# Engineering a nanobody against NAD(P)H dehydrogenase (quinone)

A methionine projected from a helix at the heart of this binding site, offering a flexible, nonpolar side chain between acidic neighbors. The target was a Sphingobacteriaceae NAD(P)H dehydrogenase (quinone), and the binder was a nanobody.

Target sequence: MEKKNILVINGHPDKESFNQLIADRYIDTAVSFGANVRSLMLGELDFDPNLKYGYRKRMELEPDLLMALDNILWSDHLVWVHPLWWWSYPAVMKGFIDRLFLPTIAFESREDGSYNKLFSGRTARIICTADTSEEDYIEQYKGSAFLQLKEGTLEFCGITPVYTTYLSPIYQVGKERLDHYLEIVSKTAEEDIHRLNMSK

Starting nanobody: EVQLVESGGGLVQPGRSLTLSCAASGFTFSSSVMGWYRQAPGKQRELVAAIVRGLTYLIDSVRGRFTISRDNAKNSIYLQMNSLRPEDTALYYCARFEPISLKSPPKIYWGQGTQVTVSS

Modelled complex:
Amino acid sequence: MEKKNILVINGHPDKESFNQLIADRYIDTAVSFGANVRSLMLGELDFDPNLKYGYRKRMELEPDLLMALDNILWSDHLVWVHPLWWWSYPAVMKGFIDRLFLPTIAFESREDGSYNKLFSGRTARIICTADTSEEDYIEQYKGSAFLQLKEGTLEFCGITPVYTTYLSPIYQVGKERLDHYLEIVSKTAEEDIHRLNMSK
Amino acid sequence: EVQLVESGGGLVQPGRSLTLSCAASGFTFSSSVMGWYRQAPGKQRELVAAIVRGLTYLIDSVRGRFTISRDNAKNSIYLQMNSLRPEDTALYYCARFEPISLKSPPKIYWGQGTQVTVSS
Repeated sequence: MEKKNILVINGHPDKESFNQLIADRYIDTAVSFGANVRSLMLGELDFDPNLKYGYRKRMELEPDLLMALDNILWSDHLVWVHPLWWWSYPAVMKGFIDRLFLPTIAFESREDGSYNKLFSGRTARIICTADTSEEDYIEQYKGSAFLQLKEGTLEFCGITPVYTTYLSPIYQVGKERLDHYLEIVSKTAEEDIHRLNMSK
Repeated sequence: EVQLVESGGGLVQPGRSLTLSCAASGFTFSSSVMGWYRQAPGKQRELVAAIVRGLTYLIDSVRGRFTISRDNAKNSIYLQMNSLRPEDTALYYCARFEPISLKSPPKIYWGQGTQVTVSS
């Protein structure tokens, strides 16, 4: 049986954040169930997060972005870990997406106005940490980070299905609650690996 | 030991074509991120094209004129340069990106370069 390739992306800029502990727990669990795992800590990448010219003029892809692209293309399943900041994800993660999920890299226009989806054949999971309840996030704020990341970015580029995990609250909770979240992450990683192994 | 040997440069007239080759050894070729950079006199070295597995990326000034390709059987990458212009004059380098770790920056191995001169 061929091992599955998992890319774990921590979108939190701080490597000492709880998001890093989540990423580490997912990695450890996935390895224990036989996956090949790579990781990206977006706060550690050396790149310009500003798409300075939009689509008018191509910027050079920095070495770290070329290697991140290699990791995405290597993967069968992507895991995106991020906090919910301003009903979205951190600026460094938006910048990463803006600079790498470009035409001819992640998608390509056809003459008839449709798109080739260049990241097809991959699935994803989003693990979002927040203080706002999931009910309020969905009902009052339309699940806006998931609309942007799951539908508008990942699925648009062919990464599907995209599964979501929402962990709240995280501010000023006790260690027991945080440990429980990490157990949820472990179970979620196990489920993802089992599903990937059963799918071919 | 990683070795990158470029060839195919030369003096050509505007509008003509050249094919650059980079023969590689000393690493697992088929999974490596590789590219072509160029450096014109008095300018910084700039990325021209990259190949990441089967995906290619070219800068705007060469899109539609240049093509990057990889031949795993020959452990080589190529840069096909069509409709050459005087501003393409530069020393062209083959590059290989080695991900020793995902902490930045990755180590880049460079060839010695091959000169392309476009003039009438």

Numbering runs sequentially along each chain, not by an antibody scheme. Initially, the binder's Val33 in CDR1 and Phe97, Pro99 and Pro106 in CDR3 surrounded that methionine, Met67, while CDR2 reached across the target's Arg58, Leu61, Asp70 and Leu73.

Every structure and binding outcome here was computed rather than measured. Each design was made from, and compared with, the best so far, called the working design.

## 1. L58N and P105M

Combining L58N in CDR2 with P105M in CDR3 left predicted binding essentially unchanged. Asn58 preserved the backbone hydrogen bond to target Arg58, and Met105 rested against target Asp64, which proline had only grazed. Elsewhere, contacts formed with target Lys57 and Arg38, while binder Leu55 left target Leu73. Neither substitution was kept.

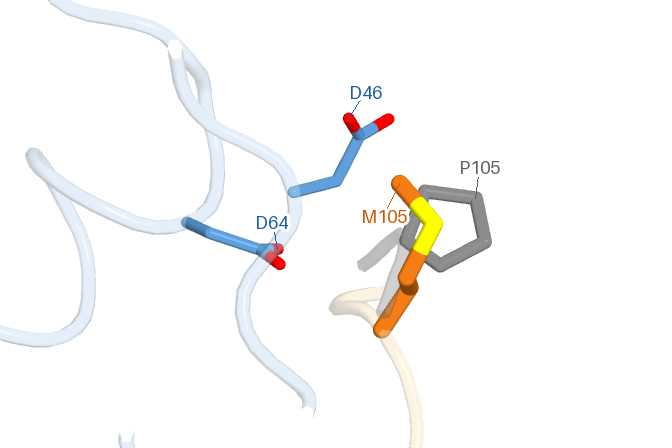
P105M beside target Asp46 and Asp64, with the old side chain gray, the new one orange and target residues blue. Dashes in these pictures mark polar contacts in a single prediction; some don't hold up in repeat predictions, and the text doesn't count them.

## 2. L102V

With L102V in CDR3, predicted affinity held steady. Leucine had only brushed target Ser39, and the shorter valine made similarly faint contact with target Ser39 and Glu44, so little seemed to depend on this side chain. Leucine stayed.

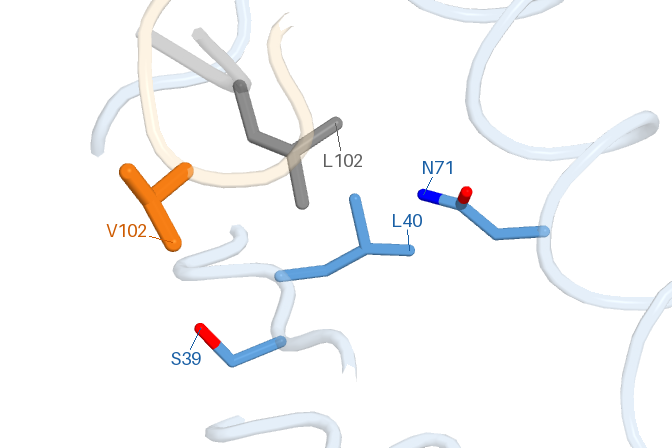
L102V near target Ser39, Leu40 and Asn71.

## 3. F97V

The CDR3 substitution F97V made no appreciable difference to predicted binding. Valine no longer reached target Leu66 but still met Pro63 and Met67, suggesting that a smaller nonpolar group sufficed against this helix. The working design retained phenylalanine.

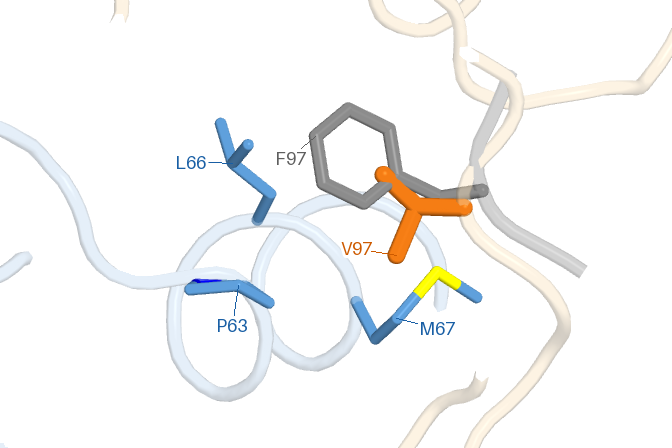
F97V with target Pro63, Leu66 and Met67.

## 4. Y57N

Y57N in CDR2 was predicted to impair binding. Tyrosine had lain against target Arg58, Leu61 and Ile105 and hydrogen-bonded to the Met59 backbone. Asparagine kept only Leu61, and binder Leu58 lost its backbone hydrogen bond to target Arg58. A short polar group probably covered this largely nonpolar patch poorly, and the substitution was discarded.

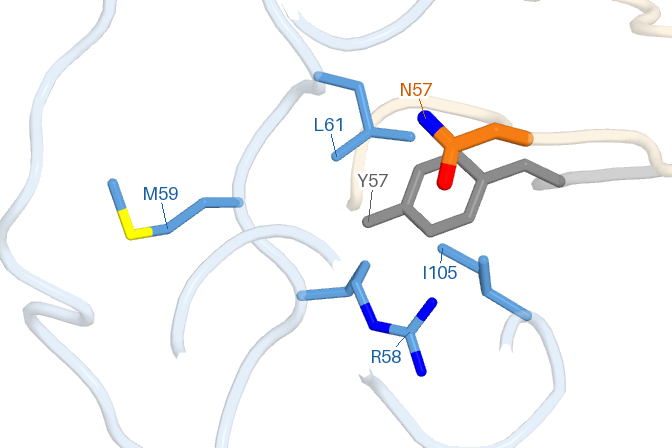
Y57N among target Arg58, Met59, Leu61 and Ile105.

## 5. L55I

When CDR2 received L55I, predicted affinity rose. Leucine had touched target Leu73 and Ile105, whereas isoleucine also reached Leu69 and Leu118. Binder Leu47 gained a backbone hydrogen bond to target Glu60. Because the two side chains are isomers, the benefit probably came from shape, with branching nearer the backbone fitting this hydrophobic cluster better. This became the working design.

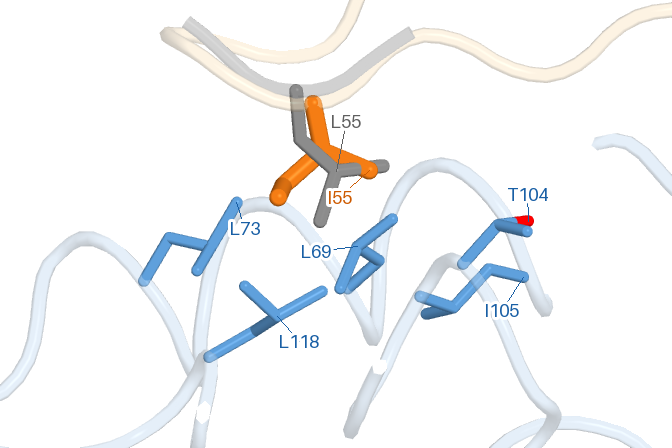
L55I with target Leu69, Leu73, Thr104, Ile105 and Leu118.

## 6. P106T and I108F

Together, P106T and I108F in CDR3 left predicted affinity about level. Thr106 added hydrogen bonds to target Asp64, while Phe108 met target Pro63 as isoleucine had. Other hydrogen bonds appeared to the target backbone at Asp46, Leu61 and Asp70, but bonds to Arg58 and Glu60 vanished. Gains and losses may have canceled, and the pair was set aside.

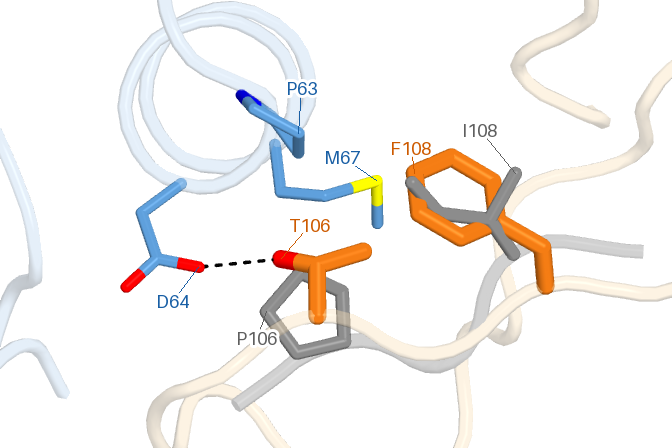
P106T and I108F beside target Pro63, Asp64 and Met67.

## 7. K103R

Predicted binding was effectively unchanged by K103R in CDR3. Both side chains carry a positive charge, and neither made lasting contact with the target. Binder Leu47 lost its hydrogen bond to target Glu60 without evident cost. Lysine remained.

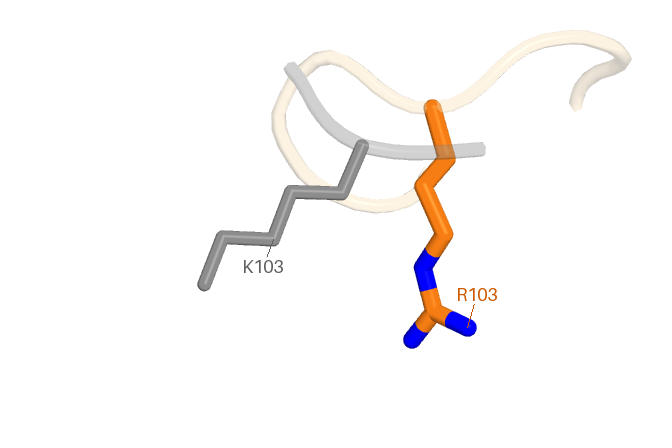
K103R, with no target residue near enough to draw.

## 8. F97L

F97L in CDR3 was neutral for predicted affinity. Leucine reproduced the ring's contacts with target Pro63, Leu66 and Met67, again suggesting that aromaticity was dispensable here. The substitution was not adopted.

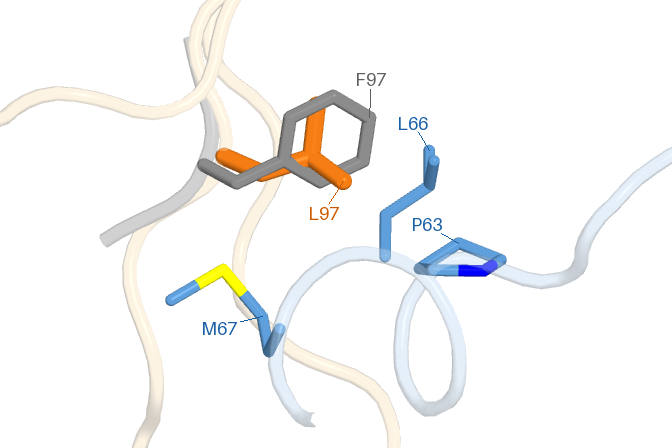
F97L against target Pro63, Leu66 and Met67.

## 9. P105K

With P105K in CDR3, predicted affinity increased. Proline had scarcely reached target Asp64, whereas lysine extended to target Asp46 and formed a salt bridge. Methionine, tried here alongside L58N, had brought no gain, so charge probably mattered more than length. Lys105 joined Ile55 in the working design.

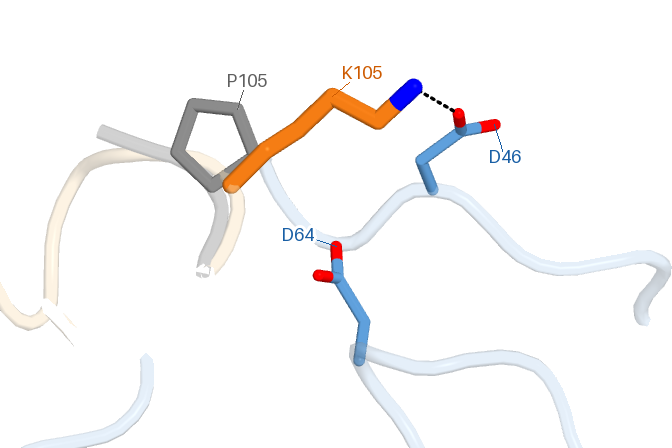
P105K near target Asp46 and Asp64.

## 10. Y57I and L102T

Pairing Y57I in CDR2 with L102T in CDR3 left predicted binding about the same. Of tyrosine's target partners, Ile57 retained only Leu61, while Thr102 gave up contacts that leucine had by then made with target Arg38 and Ser39. The contacts did not explain why these losses were tolerated when similar ones with Asn57 were not. Neither substitution was carried forward.

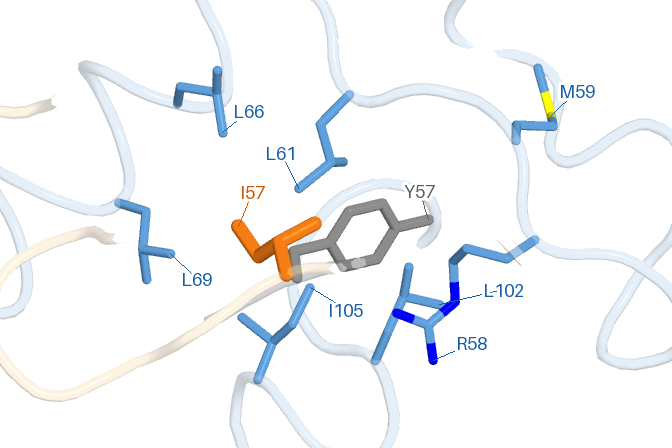
Y57I amid target residues including Arg58, Met59, Leu61 and Ile105.

## 11. F97W

After F97W in CDR3, predicted affinity fell. Phenylalanine in the working design touched target Pro63 and Leu66, and tryptophan exchanged Leu66 for Met67. Binder Pro106 and Ile108 also lost their respective contacts with target Asp64 and Pro63. Since smaller residues had been tolerated, the larger ring may have crowded its neighbors off the helix. Phenylalanine stayed.

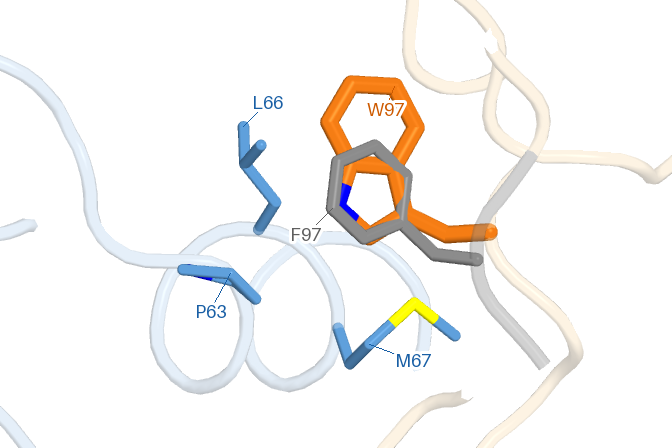
F97W beside target Pro63, Leu66 and Met67.

## 12. P106T

P106T, now alone in CDR3, was predicted to improve binding. Threonine preserved proline's packing against target Pro63, Asp64 and Met67 and added hydrogen bonds to Asp64. Its hydroxyl and backbone NH, both absent from proline, likely suited that carboxylate. The earlier neutral result could have reflected the accompanying I108F or the absence of binder Lys105. Thr106 entered the working design.

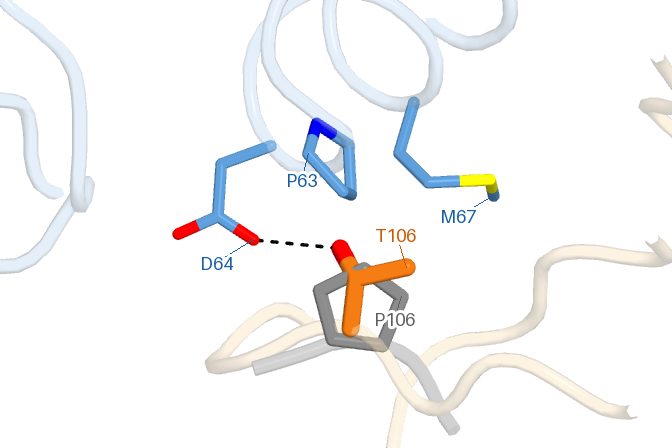
P106T with target Pro63, Asp64 and Met67.

## 13. K103R

Repeated in the updated CDR3, K103R had no clear effect on predicted affinity. Lysine still lacked a stable partner, and arginine merely skimmed target Glu44 without forming a salt bridge. It was not kept.

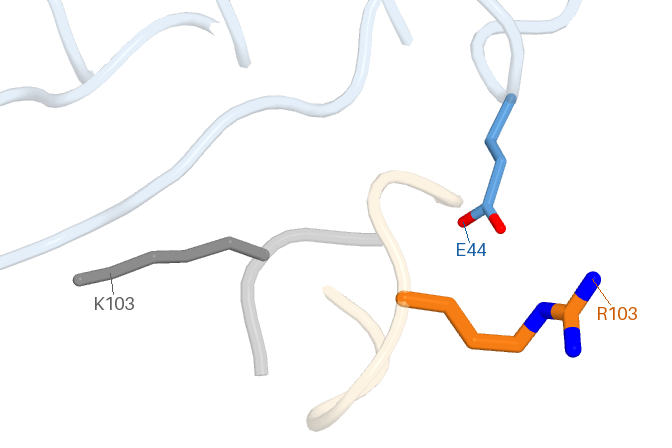
K103R near target Glu44, with the old binder laid onto the new pose.

## 14. S104G and T106Y

With S104G and T106Y together in CDR3, predicted binding was improved. Tyr106 kept threonine's packing partners and hydrogen-bonded to the side chain and backbone of target Asp64. Ser104 had grazed that aspartate, whereas Gly104 lay lightly against target Ser39, Leu40 and Asn71.

Binder Leu102 gained contact with target Arg38 and a backbone-to-backbone hydrogen bond with Ser39. A like-charge approach between binder Glu46 and target Glu60 disappeared, as did hydrogen bonds to the target backbone at Glu44 and Arg58. Glycine's flexibility may have let the loop settle around the larger ring, but neither substitution could be credited alone. Both were kept.

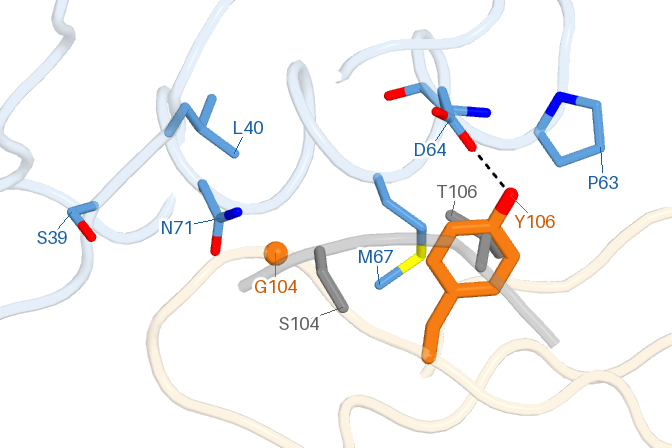
T106Y and S104G with target Ser39, Leu40, Pro63, Asp64, Met67 and Asn71.

## 15. Y106V

Y106V in CDR3 reduced predicted binding. Valine still touched target Pro63 and Met67 but lost the packing and hydrogen bonds with Asp64. Binder Phe97 and Leu102 also parted from target Met67 and Arg38, respectively. New interactions, including a salt bridge from binder Lys105 to target Asp64, apparently could not replace tyrosine's reach and hydroxyl. Tyrosine was retained.

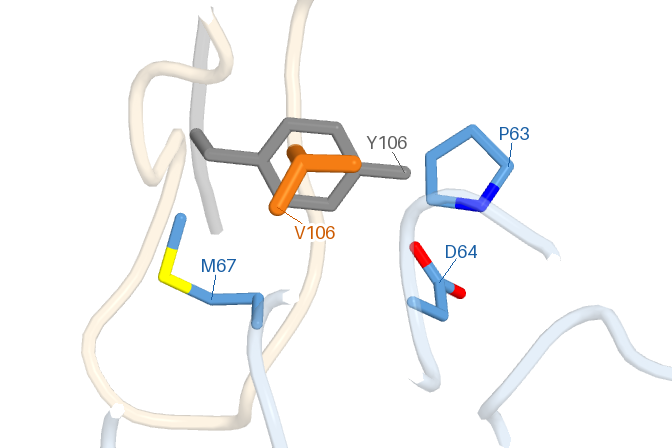
Y106V against target Pro63, Asp64 and Met67.

## 16. L102T

Predicted affinity hardly moved with L102T alone in CDR3. Threonine lost leucine's contact with target Arg38 but maintained the hydrogen bond with target Ser39, which joined the backbones and so needed no particular side chain. The working design kept leucine.

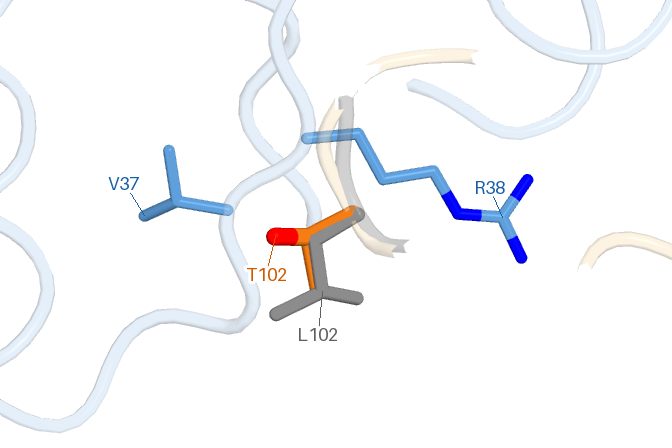
L102T beside target Val37 and Arg38.

## 17. T56A and Y57F

When T56A and Y57F were combined in CDR2, predicted affinity decreased. Ala56 lost a faint contact with target Thr104. Phe57, lacking the hydroxyl, lost the hydrogen bond to target Met59 and contact with Arg58, while gaining Leu66 and Leu69.

The whole binder shifted, forming some new contacts but separating its Ala50 and Ile55 from target Leu66 and Leu69, respectively. The hydroxyl may have helped position the ring, although Ile57 had been tolerated without one and T56A could have contributed. Both substitutions were dropped.

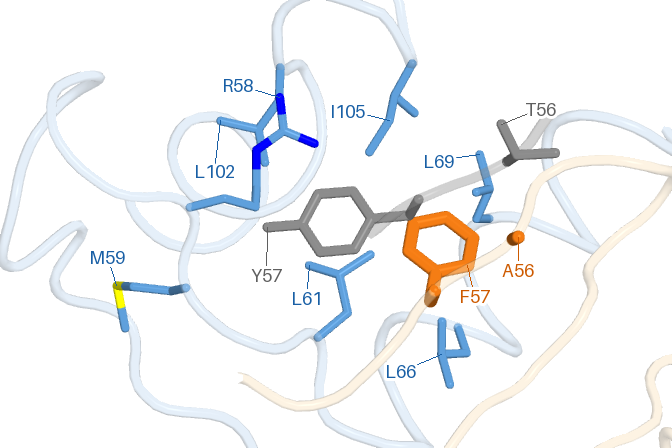
Y57F and T56A with target residues including Arg58, Met59, Leu61, Leu66 and Leu69.

## The final design

Design 14 was the best overall, carrying L55I, S104G, P105K and P106Y relative to the start. Its predicted binding was greatly improved, and its interface was modelled with confidence.

Final sequence: EVQLVESGGGLVQPGRSLTLSCAASGFTFSSSVMGWYRQAPGKQRELVAAIVRGITYLIDSVRGRFTISRDNAKNSIYLQMNSLRPEDTALYYCARFEPISLKGKYKIYWGQGTQVTVSS

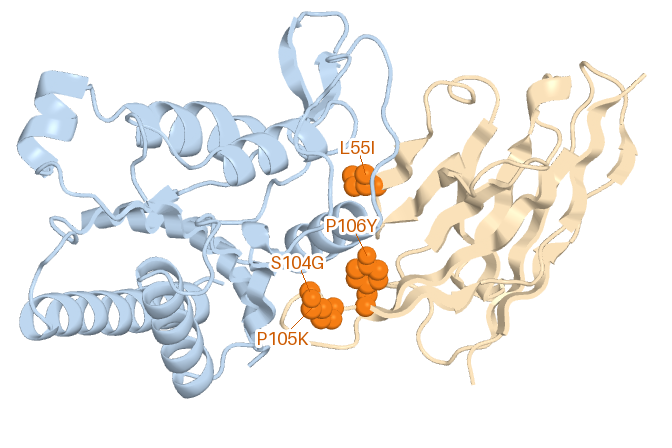
The final complex, with the target pale blue, the binder pale orange and side chains that differ from the start as orange spheres.

## What the target wants from a binder

The predictions favored closely fitted nonpolar packing bordered by polar bonds. In CDR2, this meant isoleucine at 55 against target Leu69, Leu73, Ile105 and Leu118, and tyrosine at 57 beside target Met59 and Leu61, although isoleucine was tolerated there in a paired substitution. Binder Arg53 formed a salt bridge with target Asp70 but was never varied.

In CDR3, they favored a moderately sized hydrophobic residue at 97 and a residue at 106 able to cover target Met67 while hydrogen-bonding to Asp64, best of all tyrosine accompanied by glycine at 104. Lysine was preferred at 105, near the target's acidic residues, though its salt bridge was not among the final contacts. Binder positions 102 and 103 were indifferent to the substitutions tried.

The predictions argued against asparagine at 57, alanine at 56 combined with phenylalanine at 57, bulky tryptophan at 97, and valine in place of tyrosine at 106.